# Designing a minibinder against ribonuclease VapC

The target is the ribonuclease VapC from Caulobacter.

Target sequence: MSLSFDTCVLIDILRGRRPEFREQLRLLLVDETPLHLCTFAFHELMYGVEISARPNFQRERALEVCGFFKMADWTIDDAWATARLRTELRGRGQPIGAIDALVAGQALARGWTLVTSNVREFARVEGLDIQDWSRP

Starting binder sequence: MPSKKLLQYEVLMVKRYSDDYNATDDPGEKAAFAEEAKVVLRYLARAFGKDPDAVEGKGIEELAAMGADYEKLVEAQ

Modelled complex:
């Protein structure tokens, strides 16, 4: 099982607001579970860092946590999967945010399970495997 | 011996709990972050055959320094 992480989970790990997320990540590292981070989720994280009050401090912290993930570059296969899921959601009148669609599309293309605390948004995506961290 | 990647994560968590301690004004949150740092340091102590009780009575600055010492041991693997 390979996992891809939504930006919101990484933010909570960095802030320490959800200490259970740090323990869950620790357990995944014990199990040597493959951990991935979509470059668009990385972009969202680093944008938040660059606009923060202390960007140099926050950048170091963010990059250290990201070092436990394999960066997943955007590819043509990811683009095909994303286009299909967006077309399906548009047809049902249930659009999701643009960045969320890119992250979900990559997870679909790669057969990865998406770790998120925003399950309602991603549950709209047919065929996407979700690991829900909003509740224990 | 735990994997180097896991040990690197544990060392990183000591740094994060120390940062969290310094970022809050709430004494209850400070105490909780210090206890989390101690839990991680006890784990590191056991992994390297050191005294897990060395954390007792230590302030956050001393706990952070212990984490930095463990970082050197982890990176020497």
């Amino acid at each position: 099982m390979s996992l891809s992480f939504d930006t919101c989970v990484l933010i909570d790990i960095l802030r320490g607001r959800r200490p259970e997320f740090r323990e869950q990540l620790r357990l995944l590292l014990v199990d040597e579970t493959p951990l991935h981070l979509c470059t668009f989720a990385f972009h969202e994280l680093m944008y938040g860092v660059e606009i923060s009050a202390r960007p140099n401090f926050q950048r170091e912290r963010a990059l250290e946590v990201c070092g436990f993930f394999k960066m997943a570059d955007w590819t043509i296969d990811d683009a095909w999967a994303t286009a299909r899921l967006r077309t399906e959601l548009r047809g049902r009148g249930q659009p999701i945010g643009a960045i969320d669609a890119l992250v979900a599309g990559q997870a679909l293309a790669r057969g990865w399970t998406l770790v998120t605390s925003n399950v309602r948004e991603f549950a709209r995506v047919e065929g996407l495997d979700i690991q829900d961290w909003s509740r224990p | 011996m735990p994997s180097k990647k896991l040990l690197q994560y544990e060392v990183l968590m000591v740094k994060r709990y120390s940062d969290d301690y310094n970022a809050t004004d709430d004494p209850g949150e400070k105490a909780a972050f210090a206890e989390e740092a101690k839990v991680v340091l006890r784990y590191l102590a056991r992994a390297f055959g050191k005294d897990p009780d060395a954390v007792e009575g230590k302030g956050i600055e001393e706990l952070a320094a212990m984490g930095a010492d463990y970082e050197k041991l982890v990176e020497a693997q």

All structures and outcomes here come from computed predictions of the interface, not from measurements.

## Helix 1 and the surface around target Phe68

The first variant changes binder leucine 12 to alanine. Leu12, in helix 1, rests against target Glu64, Val65 and Phe68. Carrying this mutation, the binder is predicted to attach far less firmly, and no reliable bound arrangement emerges. Alanine is probably too small to cover this surface. The starting design remains the current lead.

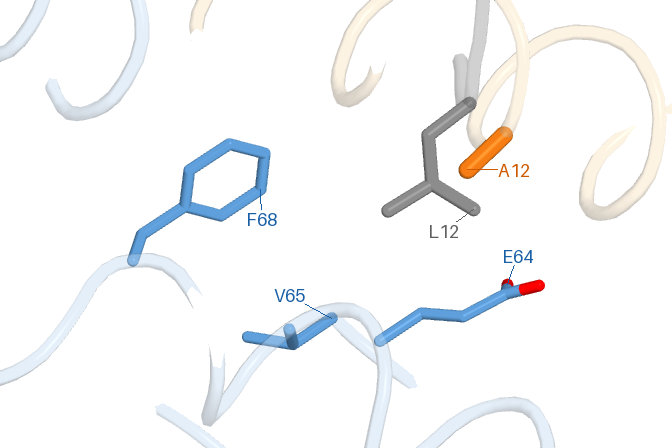
Leucine 12 to alanine beside target Glu64, Val65 and Phe68, with the old side chain gray, the new one orange and target residues blue. Dashes in these pictures mark polar contacts in a single prediction; some don't hold up in repeat predictions, and the text doesn't count them.

The next variant combines leucine 6 to phenylalanine with tyrosine 9 to phenylalanine. Leu6 touches target Val30, while Tyr9 lies against target Leu25, Arg26, Leu29 and Phe68 and hydrogen-bonds to the backbone of Arg22. The expected effect on affinity is strongly detrimental. The binder's placement becomes uncertain, which could reflect the missing hydroxyl, the added bulk at position 6, or both.

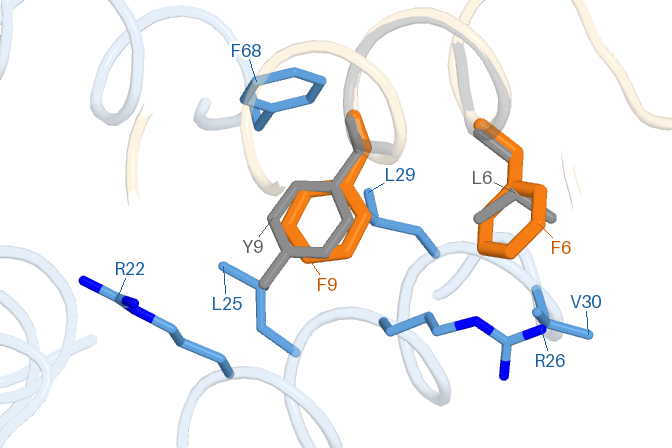
Leucine 6 and tyrosine 9 to phenylalanine, overlaid on the earlier pose near target Arg22, Val30 and Phe68.

At the same sites, another variant changes leucine 6 to isoleucine and tyrosine 9 to glutamate. Provided both are present, the modelled hold on the target loosens greatly. Again there is no dependable pose. Glutamate would put a charge against largely nonpolar side chains, although isoleucine's different branching may also contribute.

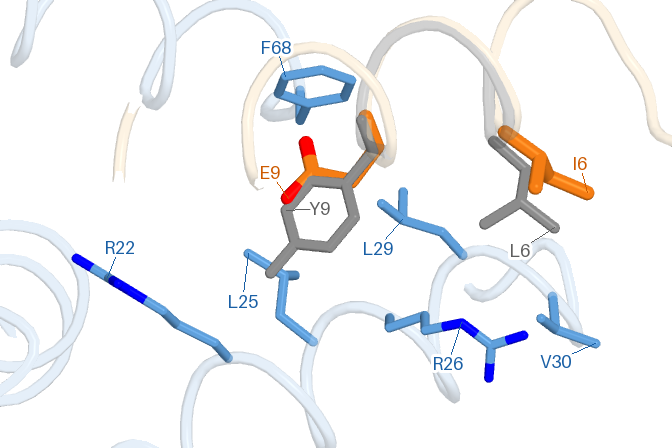
Leucine 6 to isoleucine and tyrosine 9 to glutamate, overlaid on the earlier pose near target Leu25, Leu29, Val30 and Phe68.

## The target's arginines and the interface rim

In helix 2, binder Tyr43 only grazes target Arg26. Grafting tyrosine 43 to phenylalanine onto the current lead loosens its predicted grip. The new ring settles against target Arg26 and Val30, but binder Tyr17 loses contact with target Arg22. The local gain may come at the cost of how helix 1 sits.

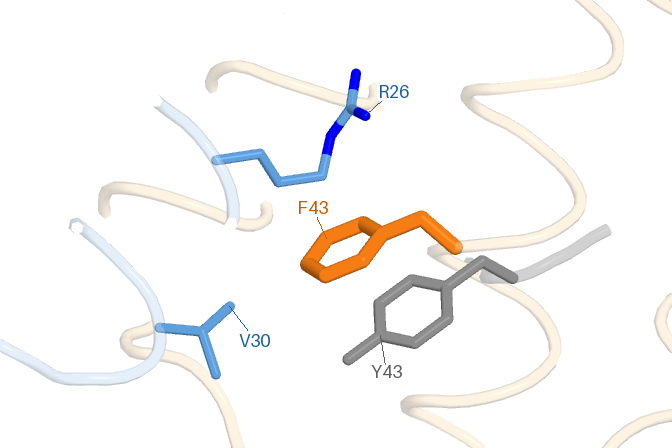
Tyrosine 43 to phenylalanine beside target Arg26 and Val30.

Back in helix 1, a variant pairs aspartate 19 to tryptophan with aspartate 20 to glutamine. Asp19 touches target Phe57 and forms a salt bridge with target Arg61, while Asp20 pairs with target Arg22. The computed effect on binding is very unfavorable.

Trp19 lies against target Phe57 and Arg61, and Gln20 hydrogen-bonds to target Arg22 and the backbone of Arg15. Binder Arg16 also leaves target Arg61 and Glu64 for Leu14. Neutral contacts seem to be poor substitutes for the charge pairs, though the two mutations cannot be judged separately.

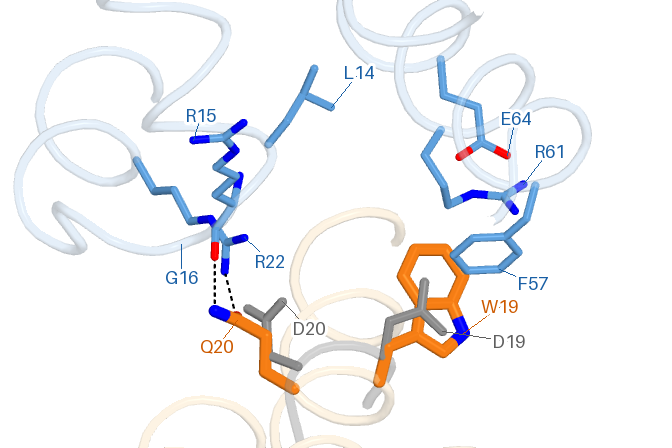
Aspartate 19 to tryptophan and aspartate 20 to glutamine near target Arg15, Arg22, Phe57 and Arg61.

The mutation methionine 13 to glutamine alters a helix 1 residue that leans on target Arg22. Predicted binding worsens sharply, and the binder cannot be placed with confidence. Methionine may suit the hydrocarbon stem of arginine better than a polar amide does, and this version of the binder appears to depend on that contact.

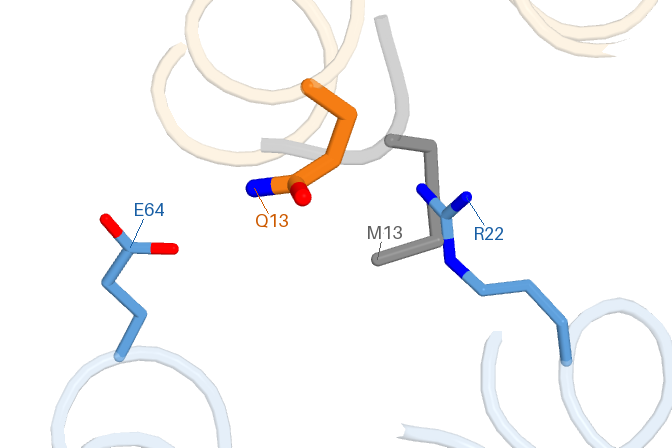
Methionine 13 to glutamine with target Arg22 and Glu64.

Near the start of helix 1, lysine 5 to leucine replaces a side chain lying across target Leu29 and Phe68. With leucine there, the binder is expected to attach less firmly. Leu5 keeps the same partners, while binder Tyr17 loses target Arg22. The local contacts do not explain the decline.

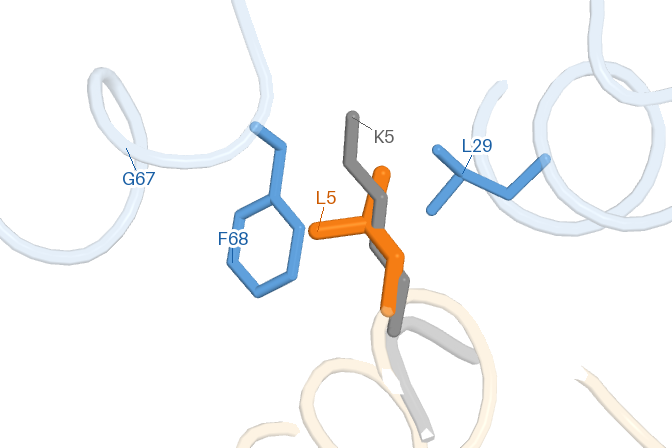
Lysine 5 to leucine beside target Leu29, Gly67 and Phe68.

The next variant joins lysine 15 to asparagine with tyrosine 17 to glutamine. Lys15 forms a salt bridge with target Glu64, and Tyr17 rests on target Arg22. The predicted effect on affinity is detrimental. Asn15 finds no lasting partner and Gln17 only brushes Arg22, so either the lost charge pair or the reduced packing could be responsible.

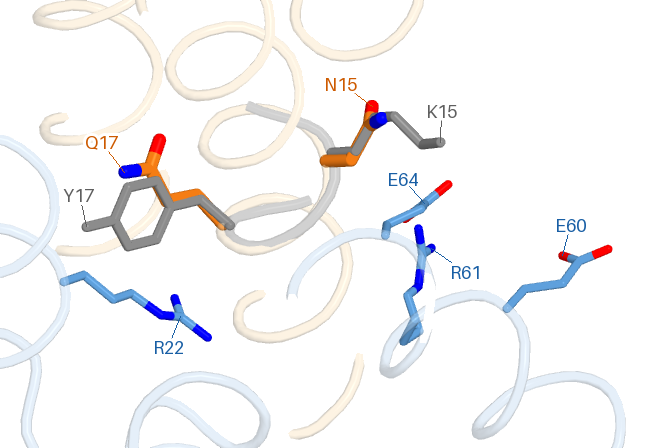
Lysine 15 to asparagine and tyrosine 17 to glutamine near target Arg22, Arg61 and Glu64.

## Helix 2 beside the interface

Valine 39 to lysine changes a binder position with no stable target contact. Provided this lysine is present, the computed hold tightens. Lys39 also makes no lasting contact, and binder Arg16 loses its hydrogen bond to the backbone of target Arg61, so the contacts leave the gain unexplained. This variant becomes the current lead.

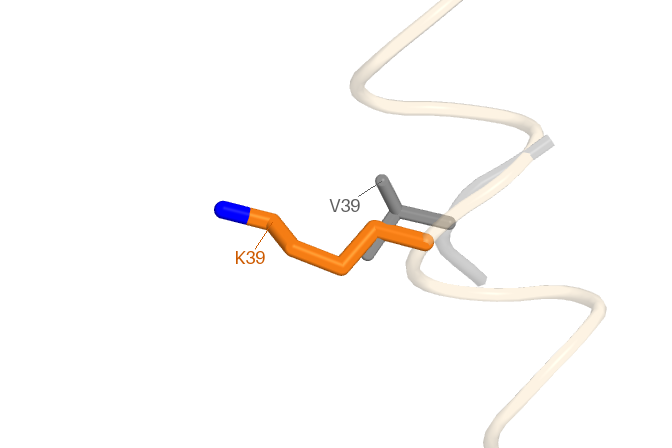
Valine 39 to lysine, with no target residue near enough to be drawn.

## The contact face of helix 1

Methionine 13 to phenylalanine places a ring where the binder meets target Arg22. Grafting it onto the current lead loosens the modelled grip. Phe13 retains that contact and also reaches target Ile13. A rigid ring may fit here less comfortably than flexible methionine, despite its wider reach.

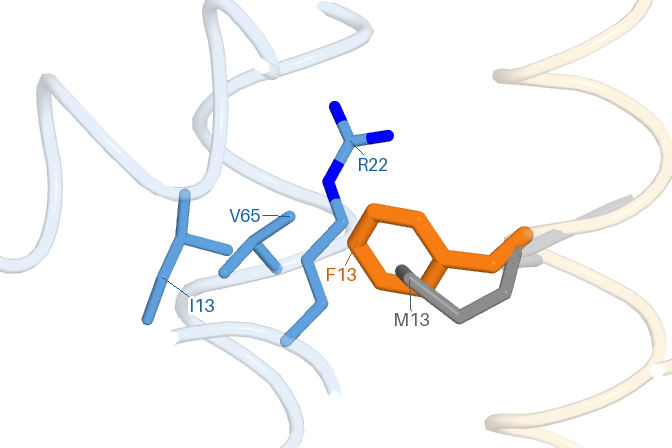
Methionine 13 to phenylalanine among target Ile13, Arg22 and Val65.

Another variant combines lysine 5 to serine with aspartate 20 to tryptophan. In the current lead, Lys5 touches target Leu29 and Phe68 and hydrogen-bonds to the latter's backbone, while Asp20 pairs with target Arg22. The effect on predicted binding is severely detrimental.

Ser5 scarcely reaches its neighbors. Trp20 spreads over target Arg15, Gly16 and Arg22, and binder Tyr17 gains a hydrogen bond to Arg22. These additions apparently cannot offset the lost salt bridge and lysine contacts.

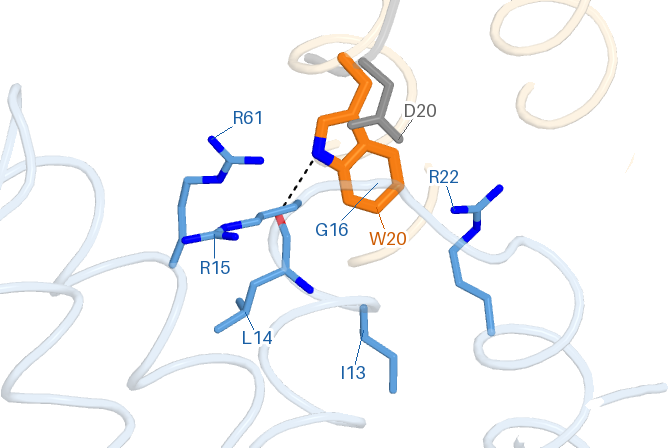
Aspartate 20 to tryptophan near target Arg15, Gly16 and Arg22.

Leucine 6 to phenylalanine now appears alone, at the contact with target Val30. The computed verdict is much worse binding, with no trustworthy pose. The ring alone is thus enough to unsettle this lead, perhaps through crowding. The earlier double mutation therefore cannot establish that binder Tyr9 needs its hydroxyl.

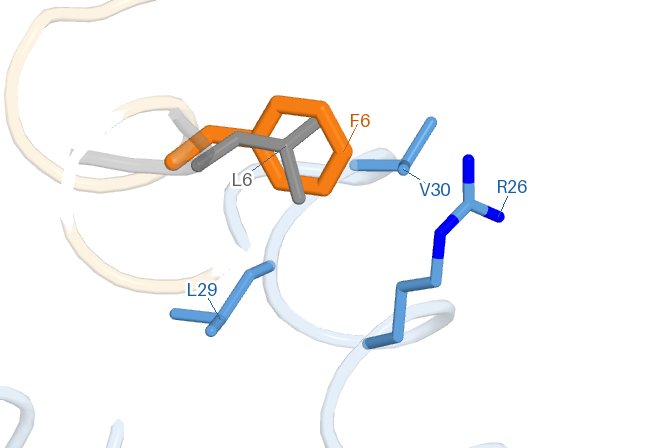
Leucine 6 to phenylalanine beside target Arg26, Leu29 and Val30.

Aspartate 20 to serine changes only the binder's salt-bridge partner for target Arg22. Carrying serine, the binder is predicted to attach much less firmly. Ser20 hydrogen-bonds to the backbone of target Arg15, binder Asp19 gains packing with target Phe57, and binder Lys15 lies against the similarly charged target Arg61. Loss of the salt bridge is the likeliest cause, consistent with both earlier replacements of Asp20.

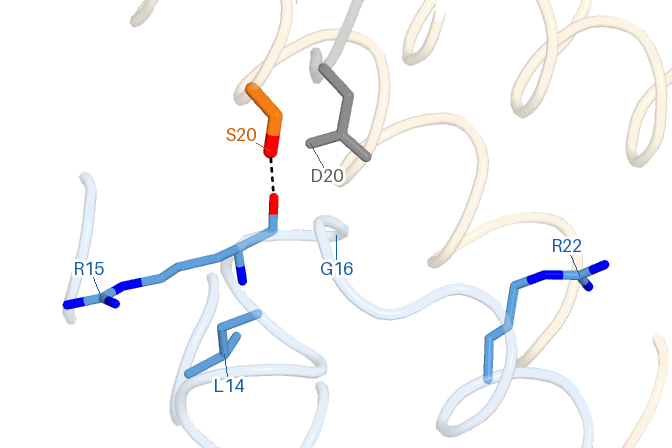
Aspartate 20 to serine near target Arg15, Gly16 and Arg22.

Leucine 12 to phenylalanine revisits the binder position facing target Glu64, Val65 and Phe68. The expected effect on affinity is beneficial. Phe12 keeps those partners and extends to target Ile13 and Leu14. Elsewhere, binder Arg16 meets target Leu14, binder Lys5 loses its backbone hydrogen bond, and binder Glu71 approaches the like charge of target Glu64.

Together with the alanine result, this suggests that the site rewards fuller nonpolar coverage. Phe12 joins Lys39 in the current lead.

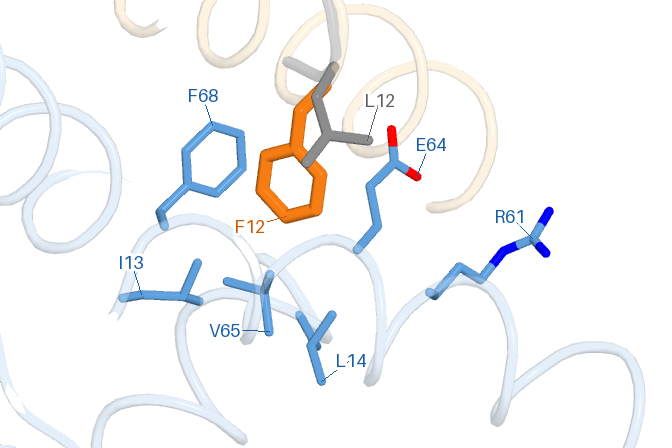
Leucine 12 to phenylalanine among target Ile13, Leu14, Glu64, Val65 and Phe68.

Methionine 13 to glutamine returns in this new setting, again at the contact with target Arg22. With glutamine present, the predicted hold stays about the same. Gln13 only skims target Arg22 and Arg26, and binder Arg16 loses target Leu14. Since the same mutation was very costly in the starting design, Phe12, Lys39 or both may have reduced the reliance on methionine. The current lead keeps Met13.

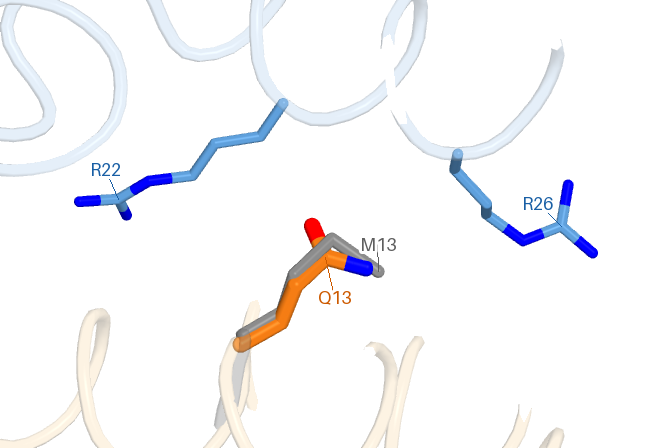
Methionine 13 to glutamine beside target Arg22 and Arg26.

## Around target Arg61 and the ends of helix 1

The next variant pairs arginine 16 to isoleucine with alanine 32 to lysine. Binder Arg16 touches target Leu14, Arg22 and Arg61, forming a salt bridge with Glu64 while sitting near Arg61's positive charge. Ala32, in helix 2, has no persistent target contact. Grafting both mutations onto the current lead improves its predicted grip.

Ile16 touches target Leu14, Arg22 and Arg61 only lightly, and Lys32 finds no stable partner. Binder Lys15 now rests on target Arg61, while binder Phe12 loses target Leu14. Relief of charge repulsion may outweigh the lost salt bridge, but neither mutation is tested alone. Both are carried forward.

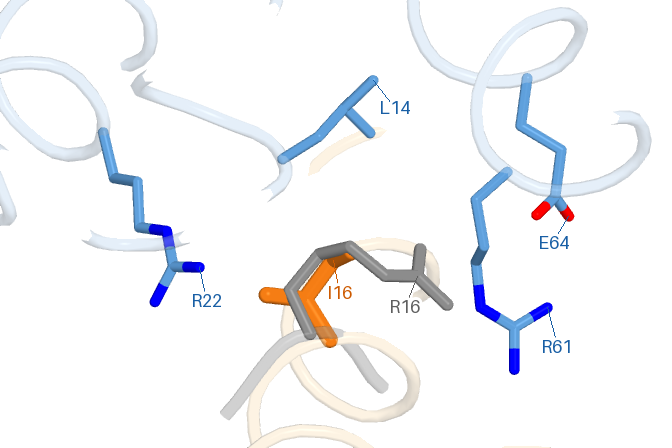
Arginine 16 to isoleucine among target Leu14, Arg22, Arg61 and Glu64.

Lysine 5 to methionine is then combined with aspartate 20 to glutamate. Lys5 now lies on target Phe68, and Asp20 still pairs with target Arg22. The modelled effect on binding is unfavorable.

Met5 touches target Leu29 and Phe68, while Glu20 rests on target Arg15 without the salt bridge. Binder Glu10 switches from target Arg26 to Arg22, and binder Leu6 and Tyr9 gain packing with those arginines, respectively. The acid's length may matter as well as its charge, though Met5 could share the blame.

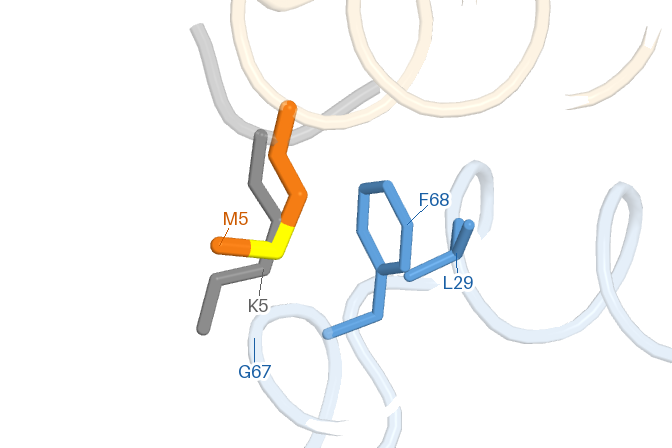
Lysine 5 to methionine beside target Leu29, Gly67 and Phe68.

Another variant joins serine 3 to arginine with leucine 6 to phenylalanine. Ser3, in the loop before helix 1, brushes target Glu32, and Leu6 touches target Val30. The predicted verdict is worse binding. Arg3 forms no lasting contact despite the nearby acid, while Phe6 meets target Arg26 and Val30. The decline agrees with the other Phe6 variants, although arginine's share is unknown.

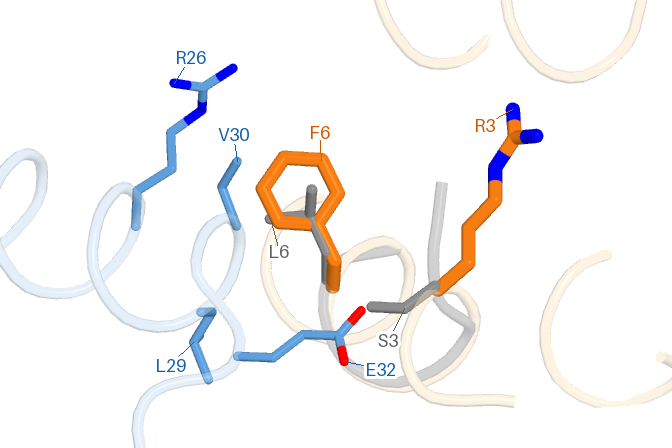
Serine 3 to arginine and leucine 6 to phenylalanine near target Arg26, Val30 and Glu32.

## The interface as a whole

The best design carries leucine 12 to phenylalanine, arginine 16 to isoleucine, alanine 32 to lysine and valine 39 to lysine. It is predicted to bind far better than the starting design, and its interface is modelled with confidence.

Final binder sequence: MPSKKLLQYEVFMVKIYSDDYNATDDPGEKAKFAEEAKKVLRYLARAFGKDPDAVEGKGIEELAAMGADYEKLVEAQ

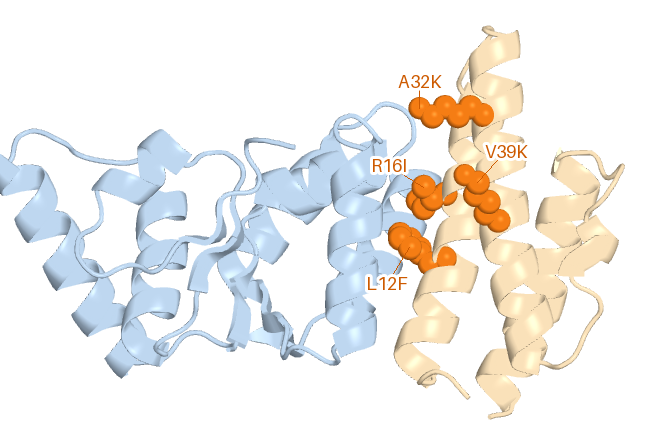
The whole final complex, with the target pale blue, the binder pale orange and side chains that differ from the start as orange spheres.

The predictions favor a binder whose first helix combines nonpolar packing with well-placed charges. Aromatic Phe12 covers target Glu64, Val65 and Phe68, and Tyr9 lies among target Leu25, Arg26, Leu29 and Phe68 while bonding to the backbone of Arg22. Leucine suits position 6 against target Val30, and binder Lys5 and Gln8 flank target Phe68. Flexible Met13 suits target Arg22, with glutamine tolerated only in an improved background.

Among the charged contacts, the favored design pairs binder Glu10, Asp19 and Asp20 with target Arg26, Arg61 and Arg22, respectively, and binder Lys15 with target Glu64. The evidence is clearest for Asp20. The predictions also favor Lys39, for no evident structural reason, and Ile16 together with Lys32.

They disfavor alanine at binder position 12, phenylalanine at 6, 13 or 43, and every tested variant that replaces Lys5, Tyr9 or Asp20, although Tyr9 is never changed alone. Extra contact is no guarantee of better predicted binding, especially when it displaces an acid paired with one of the target's arginines.